Engineer: The target is a sulfurtransferase TusA family protein from Bacillota: MIKINCFGDICPVPILKINKELPKLRSGETLEVVCDHGCVVESIRDKYQHCDVTIEEVMNGVWEIHIIKN

The starting nanobody, numbered sequentially along its chain, is: QVQLVESGGGLVQAGDSLRLSCAASGRSASDADVAWFRQAPGKEREFVAAIDWLGQIRYYADSVRGRFTISKDNAKNTVNLRMNSLKSEDTAIYYCAAVVGAHWELLKREPIYSYWGQGTQVTVSS

The predicted pose of the binder on its target:
Amino acid sequence: MIKINCFGDICPVPILKINKELPKLRSGETLEVVCDHGCVVESIRDKYQHCDVTIEEVMNGVWEIHIIKN
Amino acid sequence: QVQLVESGGGLVQAGDSLRLSCAASGRSASDADVAWFRQAPGKEREFVAAIDWLGQIRYYADSVRGRFTISKDNAKNTVNLRMNSLKSEDTAIYYCAAVVGAHWELLKREPIYSYWGQGTQVTVSS
């Protein structure tokens, strides 16, 4: 599991961070992203449709996102 | 156009687990976002947990986070609430509620929900 801290990041910064780390994962491994902007959630849902993505609001306005590499 | 039936309530002891189910039917059931609310005697109804129609986005009230898990079985149009480490404070009537076409950021807001089940009682004794 690789963890990415995206607090304070707005698009496209989180997508750039994900694209840098995602190739380092093996199939079935998880990338965890923590962010505090809803635009990041929408961007991840849009750009990683080919992955299994789960999203939880872990506190008000803060999301924990898990992207499972295919 | 969504009908909801809750099941799985009962009397349990503190520390026990319980699983509630919300079976959705009707024309729009597969497209519905679902939330659980609860109302204890003498208190206002409060948000517990929500899941979007794809089963992708989840919300929890702070009082239940880490103890309760919401999930969706898309094949059966059933939303489940697994409640672990139950406390006497969890005693309430639990309602499932549904909405179609809401923005995903609004799922904690009670007024958006158009369809409601009749509720199931959960009682946690010490």

Analyst: Every structure and binding outcome here is computed from models rather than measured.

Engineer: What does R58Q do, in the binder's CDR2?

Analyst: Predicted affinity decreases sharply, and no reliable complex emerges. R58 forms backbone hydrogen bonds with the target's strand residues I55 and E57. Glutamine could make those too, so the contacts don't explain the loss.

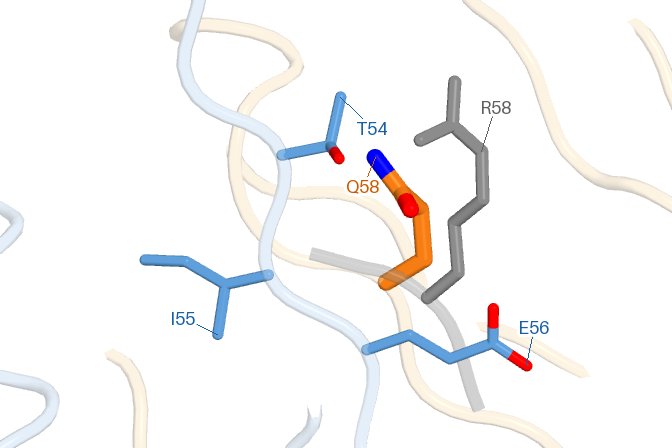
R58Q beside target T54, I55 and E56, with the old side chain gray, the new one orange and target residues blue. Here and below, any dashes link polar atoms that lie close in one sampled model; the discussion ignores those that don't recur across predictions.

Engineer: And R58Y?

Analyst: It is favored by the calculation and becomes the current lead. Tyrosine keeps both backbone bonds and also lies against target T54 and E56. Its broad ring probably covers the strand's face better.

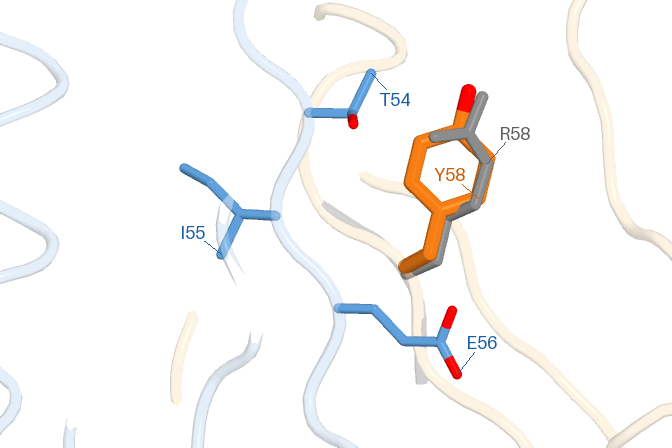
R58Y with target T54, I55 and E56.

Engineer: How does Q56I fare, in the same loop?

Analyst: Predicted affinity is essentially unchanged, so the lead keeps glutamine. Isoleucine retains the backbone bond and packing with target I55, but trades a hydrogen bond to target R45 for contact with Q49. Binder W104 also gains contact with R45, and these changes may cancel out.

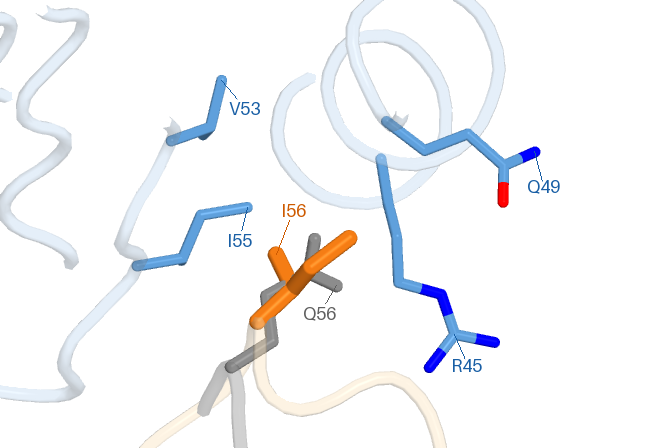
Q56I with target R45, Q49, V53 and I55.

Engineer: What about W104V, in CDR3?

Analyst: The mutant is far inferior by the score and has no dependable pose. Tryptophan covers the target's helix residues G38, V41 and E42, touches W63 and hydrogen-bonds to E42. In this background, the much smaller valine may leave too much uncovered.

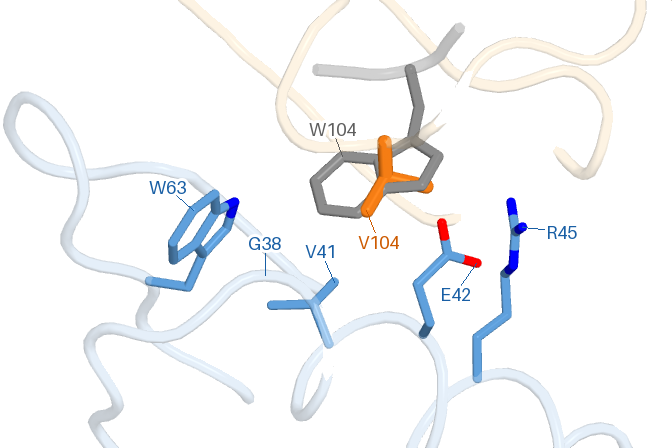
W104V with target G38, V41, E42, R45 and W63.

Engineer: What happens with Q56R/Y58K/E105S?

Analyst: The calculation strongly disfavors it and cannot place the binder with confidence. It replaces the binder's tyrosine ring, its glutamine bonded to target R45, and a glutamate that only grazes target G38. Arginine might repel R45, but no mutation can be singled out.

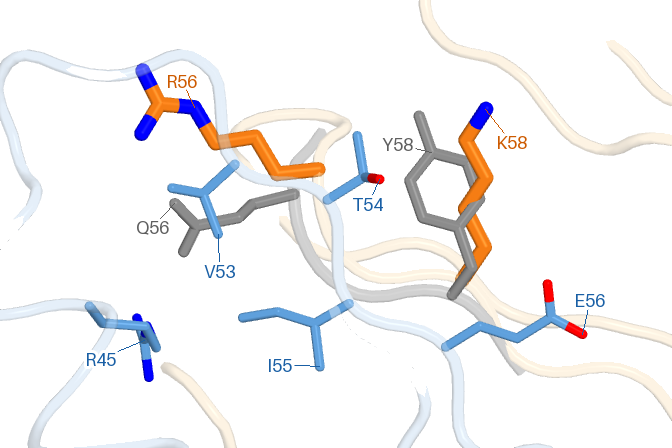
Q56R and Y58K laid onto the earlier pose, near target R45, T54, I55 and E56.

Engineer: And Y59S/W104Y/K108R?

Analyst: Predicted affinity decreases steeply, with no trustworthy pose. In the lead, Y59 rests on target E57 and W63, W104 covers the helix, and K108 forms a salt bridge with E57. Two substitutions are conservative, but altering all three contacts together may be too much.

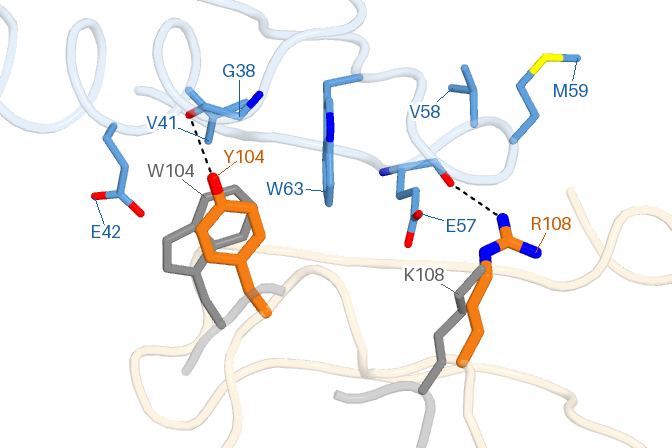
W104Y and K108R near target V41, E42, E57 and W63.

Engineer: Back in CDR2, what does L54K do?

Analyst: It is superior by the score and becomes the current lead. Leucine only brushes target R45, whereas lysine puts a positive charge near that arginine. This would normally be unfavorable, so the contacts leave the gain unexplained.

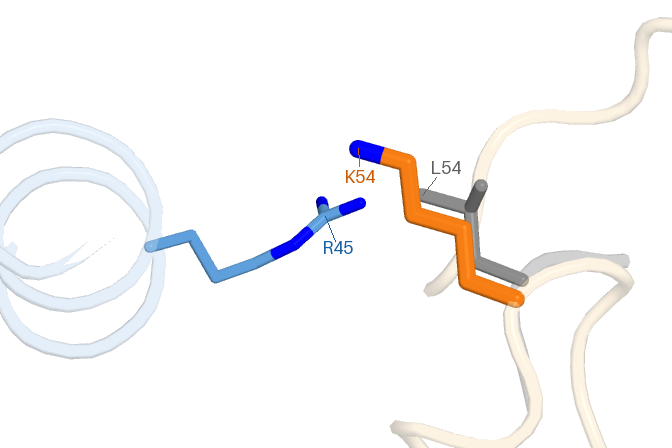
L54K beside target R45.

Engineer: How does Y58I compare?

Analyst: Predicted affinity decreases. The backbone bonds to target I55 and E57 survive, but the packing on T54 and E56 disappears. Binder D52 regains a salt bridge with target R45, which apparently cannot make up for the missing ring.

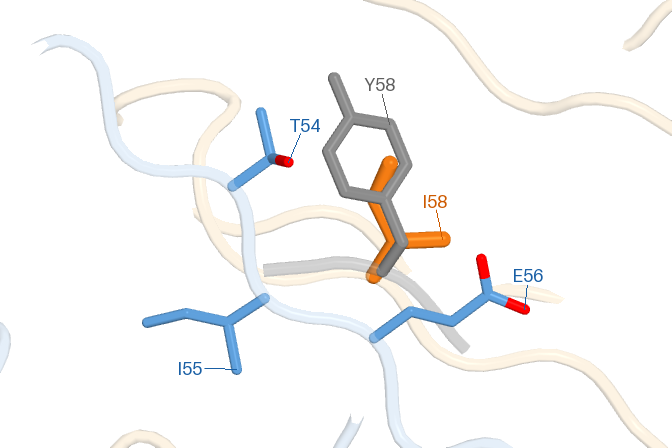
Y58I with target T54, I55 and E56.

Engineer: What about S28T/V34M/Y58K?

Analyst: This mutant is disfavored by the calculation. Neither CDR1 position makes steady contact, before or after. Lysine keeps the backbone bonds but loses the packing on target T54 and E56. Binder D52 again pairs with target R45, while binder Y59 leaves target W63. The ring's loss is a plausible cause, though not isolated here.

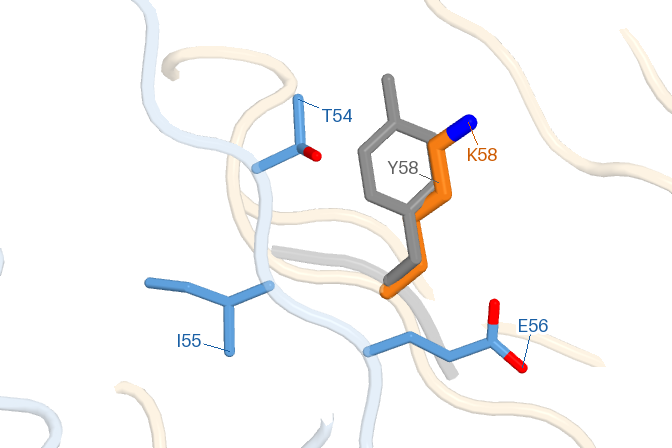
Y58K with target T54, I55 and E56.

Engineer: And I57H/Y58L/Y59T?

Analyst: It is much inferior by the score, yielding no convincing complex. In the lead, binder I57 sits against target R45 and I55, and the two tyrosines cover T54, E56, E57 and W63. Replacing all three probably disrupts the fit along the strand.

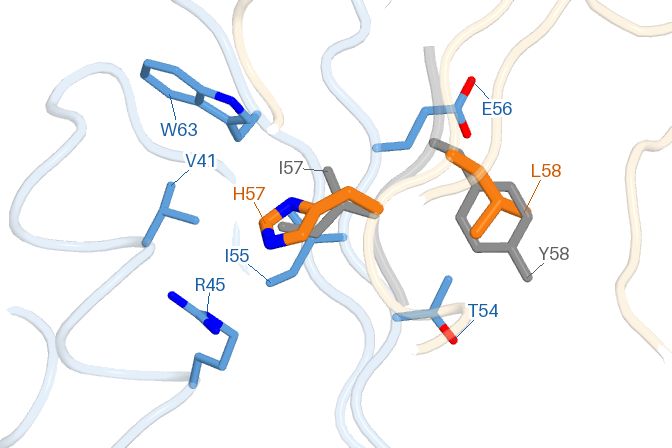
Y58L and I57H near target R45, T54, I55, E56 and W63.

Engineer: What does K108H do, in CDR3?

Analyst: The calculation disfavors it. Lysine makes a salt bridge with target E57 and a hydrogen bond to N60, while histidine holds no steady contact. It likely lacks the necessary reach and charge.

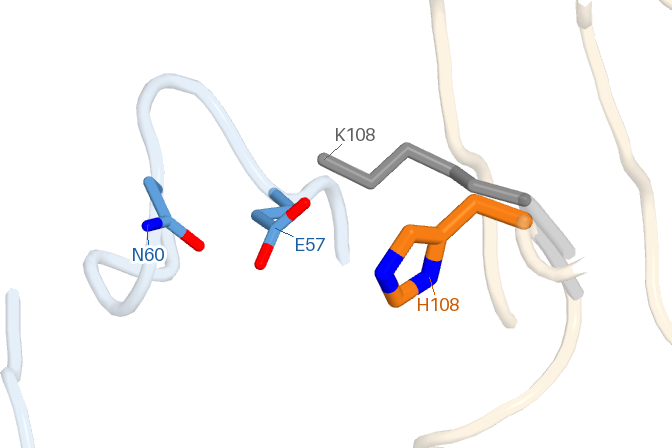
K108H with target E57 and N60.

Engineer: How about Q56I/W104V/S114D?

Analyst: Predicted affinity increases greatly, making this the current lead. I56 keeps the backbone bond to target I55 and packs against R45 and V53. V104 fits against target G38, V41 and E42, with a backbone hydrogen bond to E42, but gives up W63, as does binder Y59. Binder D52, W53 and K54 all engage target R45, while position 114 makes no steady contact either way.

Individually, Q56I is neutral and W104V strongly disfavored in the earlier lead, which lacks K54. Their effects seem to depend on context, perhaps because the smaller valine lets the loops settle differently against the helix.

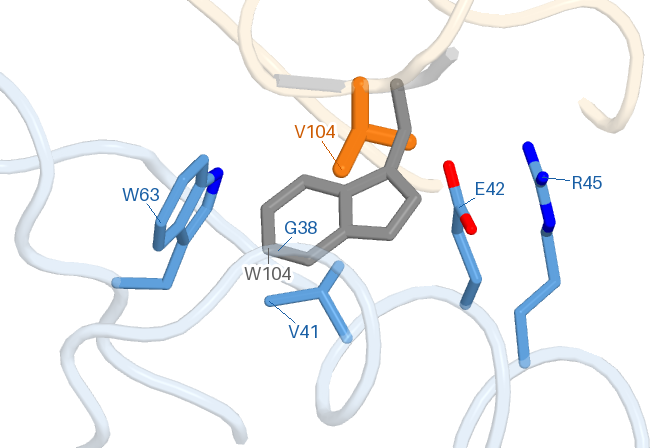
W104V with the old binder laid onto the new pose, near target G38, V41, E42, R45 and W63.

Engineer: What if that lead takes Y58R, restoring the starting residue?

Analyst: The result is inferior by the score. The backbone bonds persist, but position 58 stops packing on target E56, and binder W53 leaves target R45. New contacts, including a salt bridge from binder K54 to target D46, evidently don't compensate.

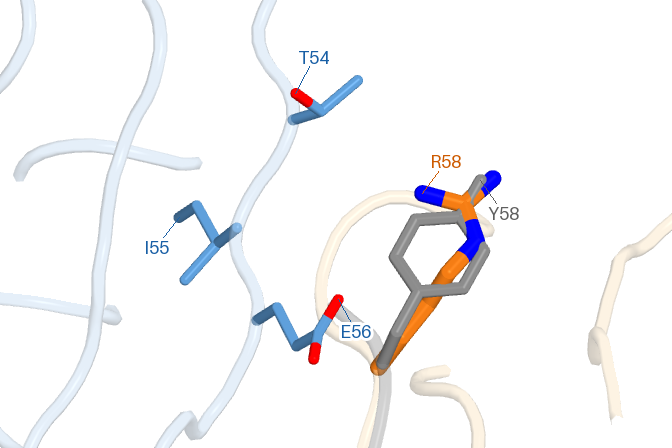
Y58R with target T54, I55 and E56.

Engineer: And D52N, in CDR2?

Analyst: It is heavily disfavored by the calculation, and the pose becomes uncertain. Asparagine has nearly the shape of aspartate but no charge, which suggests that the salt bridge to target R45 is important in this lead.

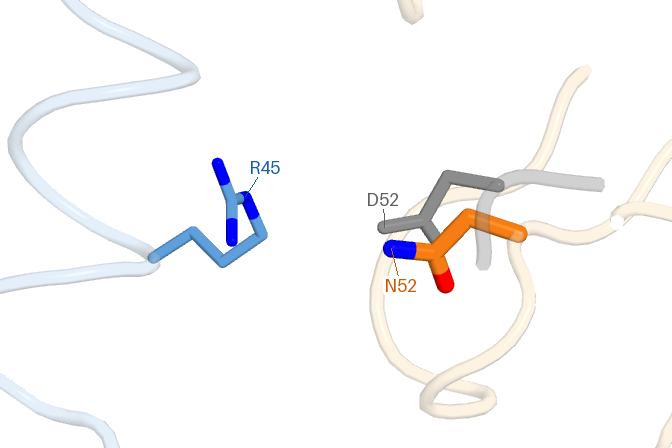
D52N beside target R45.

Engineer: What does Y59S do alone?

Analyst: Predicted affinity decreases. Serine hydrogen-bonds to target E57 where tyrosine packed against it. Binder V104 gains contact with target W63, but binder E105 loses its hold on target G38. The ring may help support the neighboring CDR3 contacts.

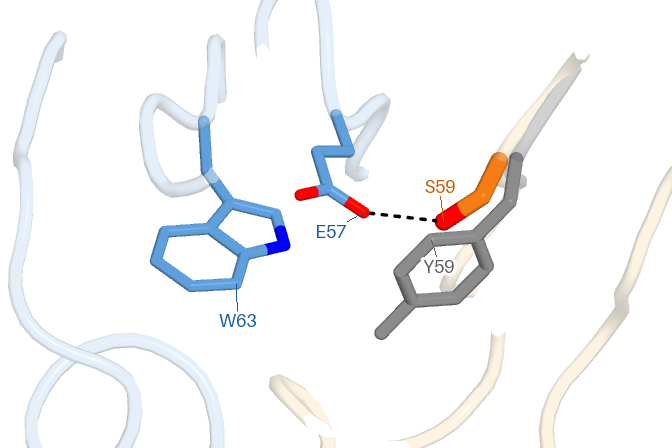
Y59S with target E57 and W63.

Engineer: How does I56W/Y58K/H103D fare?

Analyst: By the score it is far inferior, with no credible pose. Tryptophan may crowd target R45 and V53, lysine removes the ring from target E56, and aspartate brings negative charge near target E42, which histidine scarcely touches. Any of these could contribute.

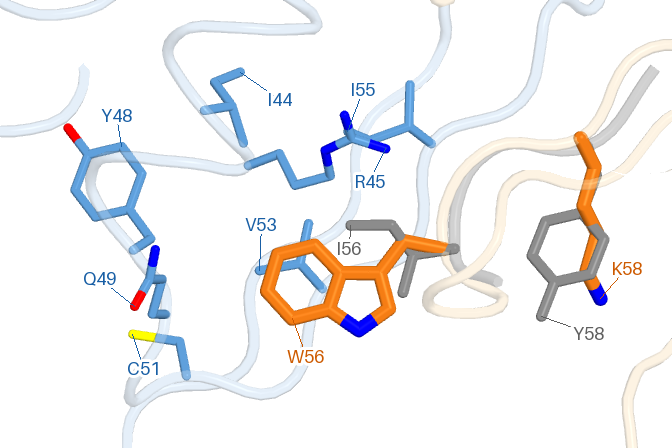
I56W and Y58K near target R45, Y48, Q49, V53 and I55.

Engineer: What about the reversion I56Q?

Analyst: Predicted affinity decreases substantially. Glutamine keeps the backbone bond to target I55 and adds a hydrogen bond to the backbone of V53, but loses the packing on R45 and V53. Binder W53 also leaves R45. So isoleucine matters in this lead, probably through nonpolar packing, although the two residues tie in the earlier background.

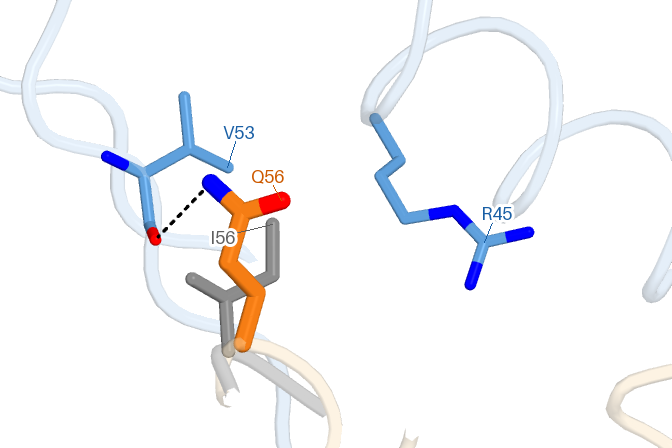
I56Q with target R45 and V53.

Engineer: And E105F, in CDR3?

Analyst: The calculation strongly disfavors it. Glutamate touches target G38 and W63 and hydrogen-bonds to the G38 backbone, whereas phenylalanine keeps only W63. Binder H103 gains a hydrogen bond to target E42, but binder W53 loses target R45. The exposed backbone at G38 seems to suit a polar partner.

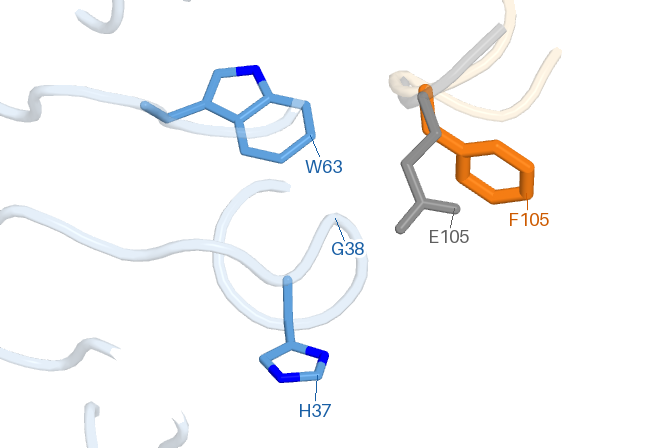
E105F with target H37, G38 and W63.

Engineer: What happens with D52S/K54S/I56V?

Analyst: Predicted affinity decreases sharply, and no reliable pose is found. All three original residues contact target R45, so this removes the salt bridge and trims the packing around it. That is consistent with D52N, although the individual effects can't be separated.

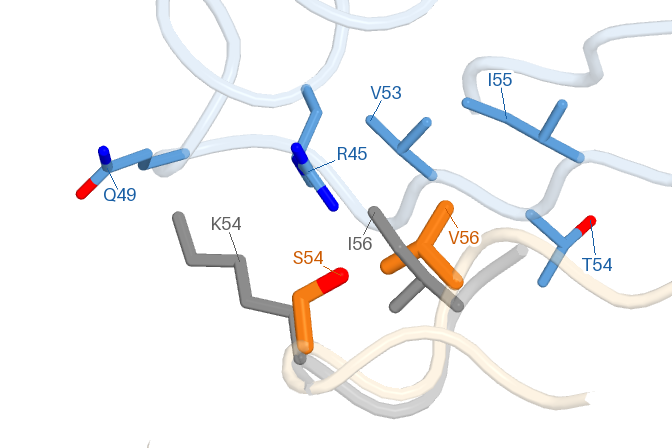
I56V and K54S laid onto the earlier pose, near target R45, Q49, V53 and I55.

Engineer: Which design comes out best overall?

Analyst: The one carrying L54K/Q56I/R58Y/W104V/S114D, which is far superior to the start by the score and has a confidently modeled interface. Its sequence is: QVQLVESGGGLVQAGDSLRLSCAASGRSASDADVAWFRQAPGKEREFVAAIDWKGIIYYYADSVRGRFTISKDNAKNTVNLRMNSLKSEDTAIYYCAAVVGAHVELLKREPIYDYWGQGTQVTVSS

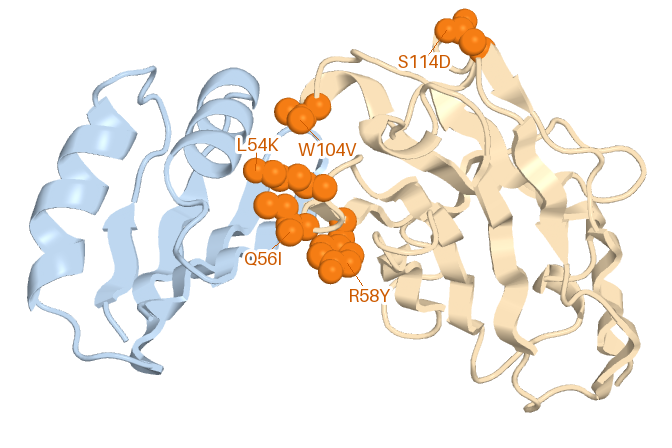
The whole final complex, with the target pale blue, the binder pale orange and side chains that differ from the start as orange spheres.

Engineer: What does this target want from a binder?

Analyst: The predictions favor gripping a strand and the adjacent helix together. Along the strand, binder positions 56 and 58 pair with the backbone of target I55 and E57, and tyrosines are preferred at 58 and 59. Binder K108 supplies a long, positive side chain for target E57 and N60. Framework Y60 and R65 meet target E56, though neither is varied here.

On the helix, the predictions favor surrounding target R45 with a negative charge from binder D52 and packing from W53, K54, I56 and I57. Binder E105 offers a hydrogen-bond acceptor to the target's G38 backbone. Valine at binder 104 fits against target G38, V41 and E42, but is favored only in combination with the other changes.

In this final setting, the calculation argues against neutralizing binder D52, putting glutamine at 56 or phenylalanine at 105, and removing either CDR2 tyrosine ring. Histidine at 108 is also disfavored in an earlier lead.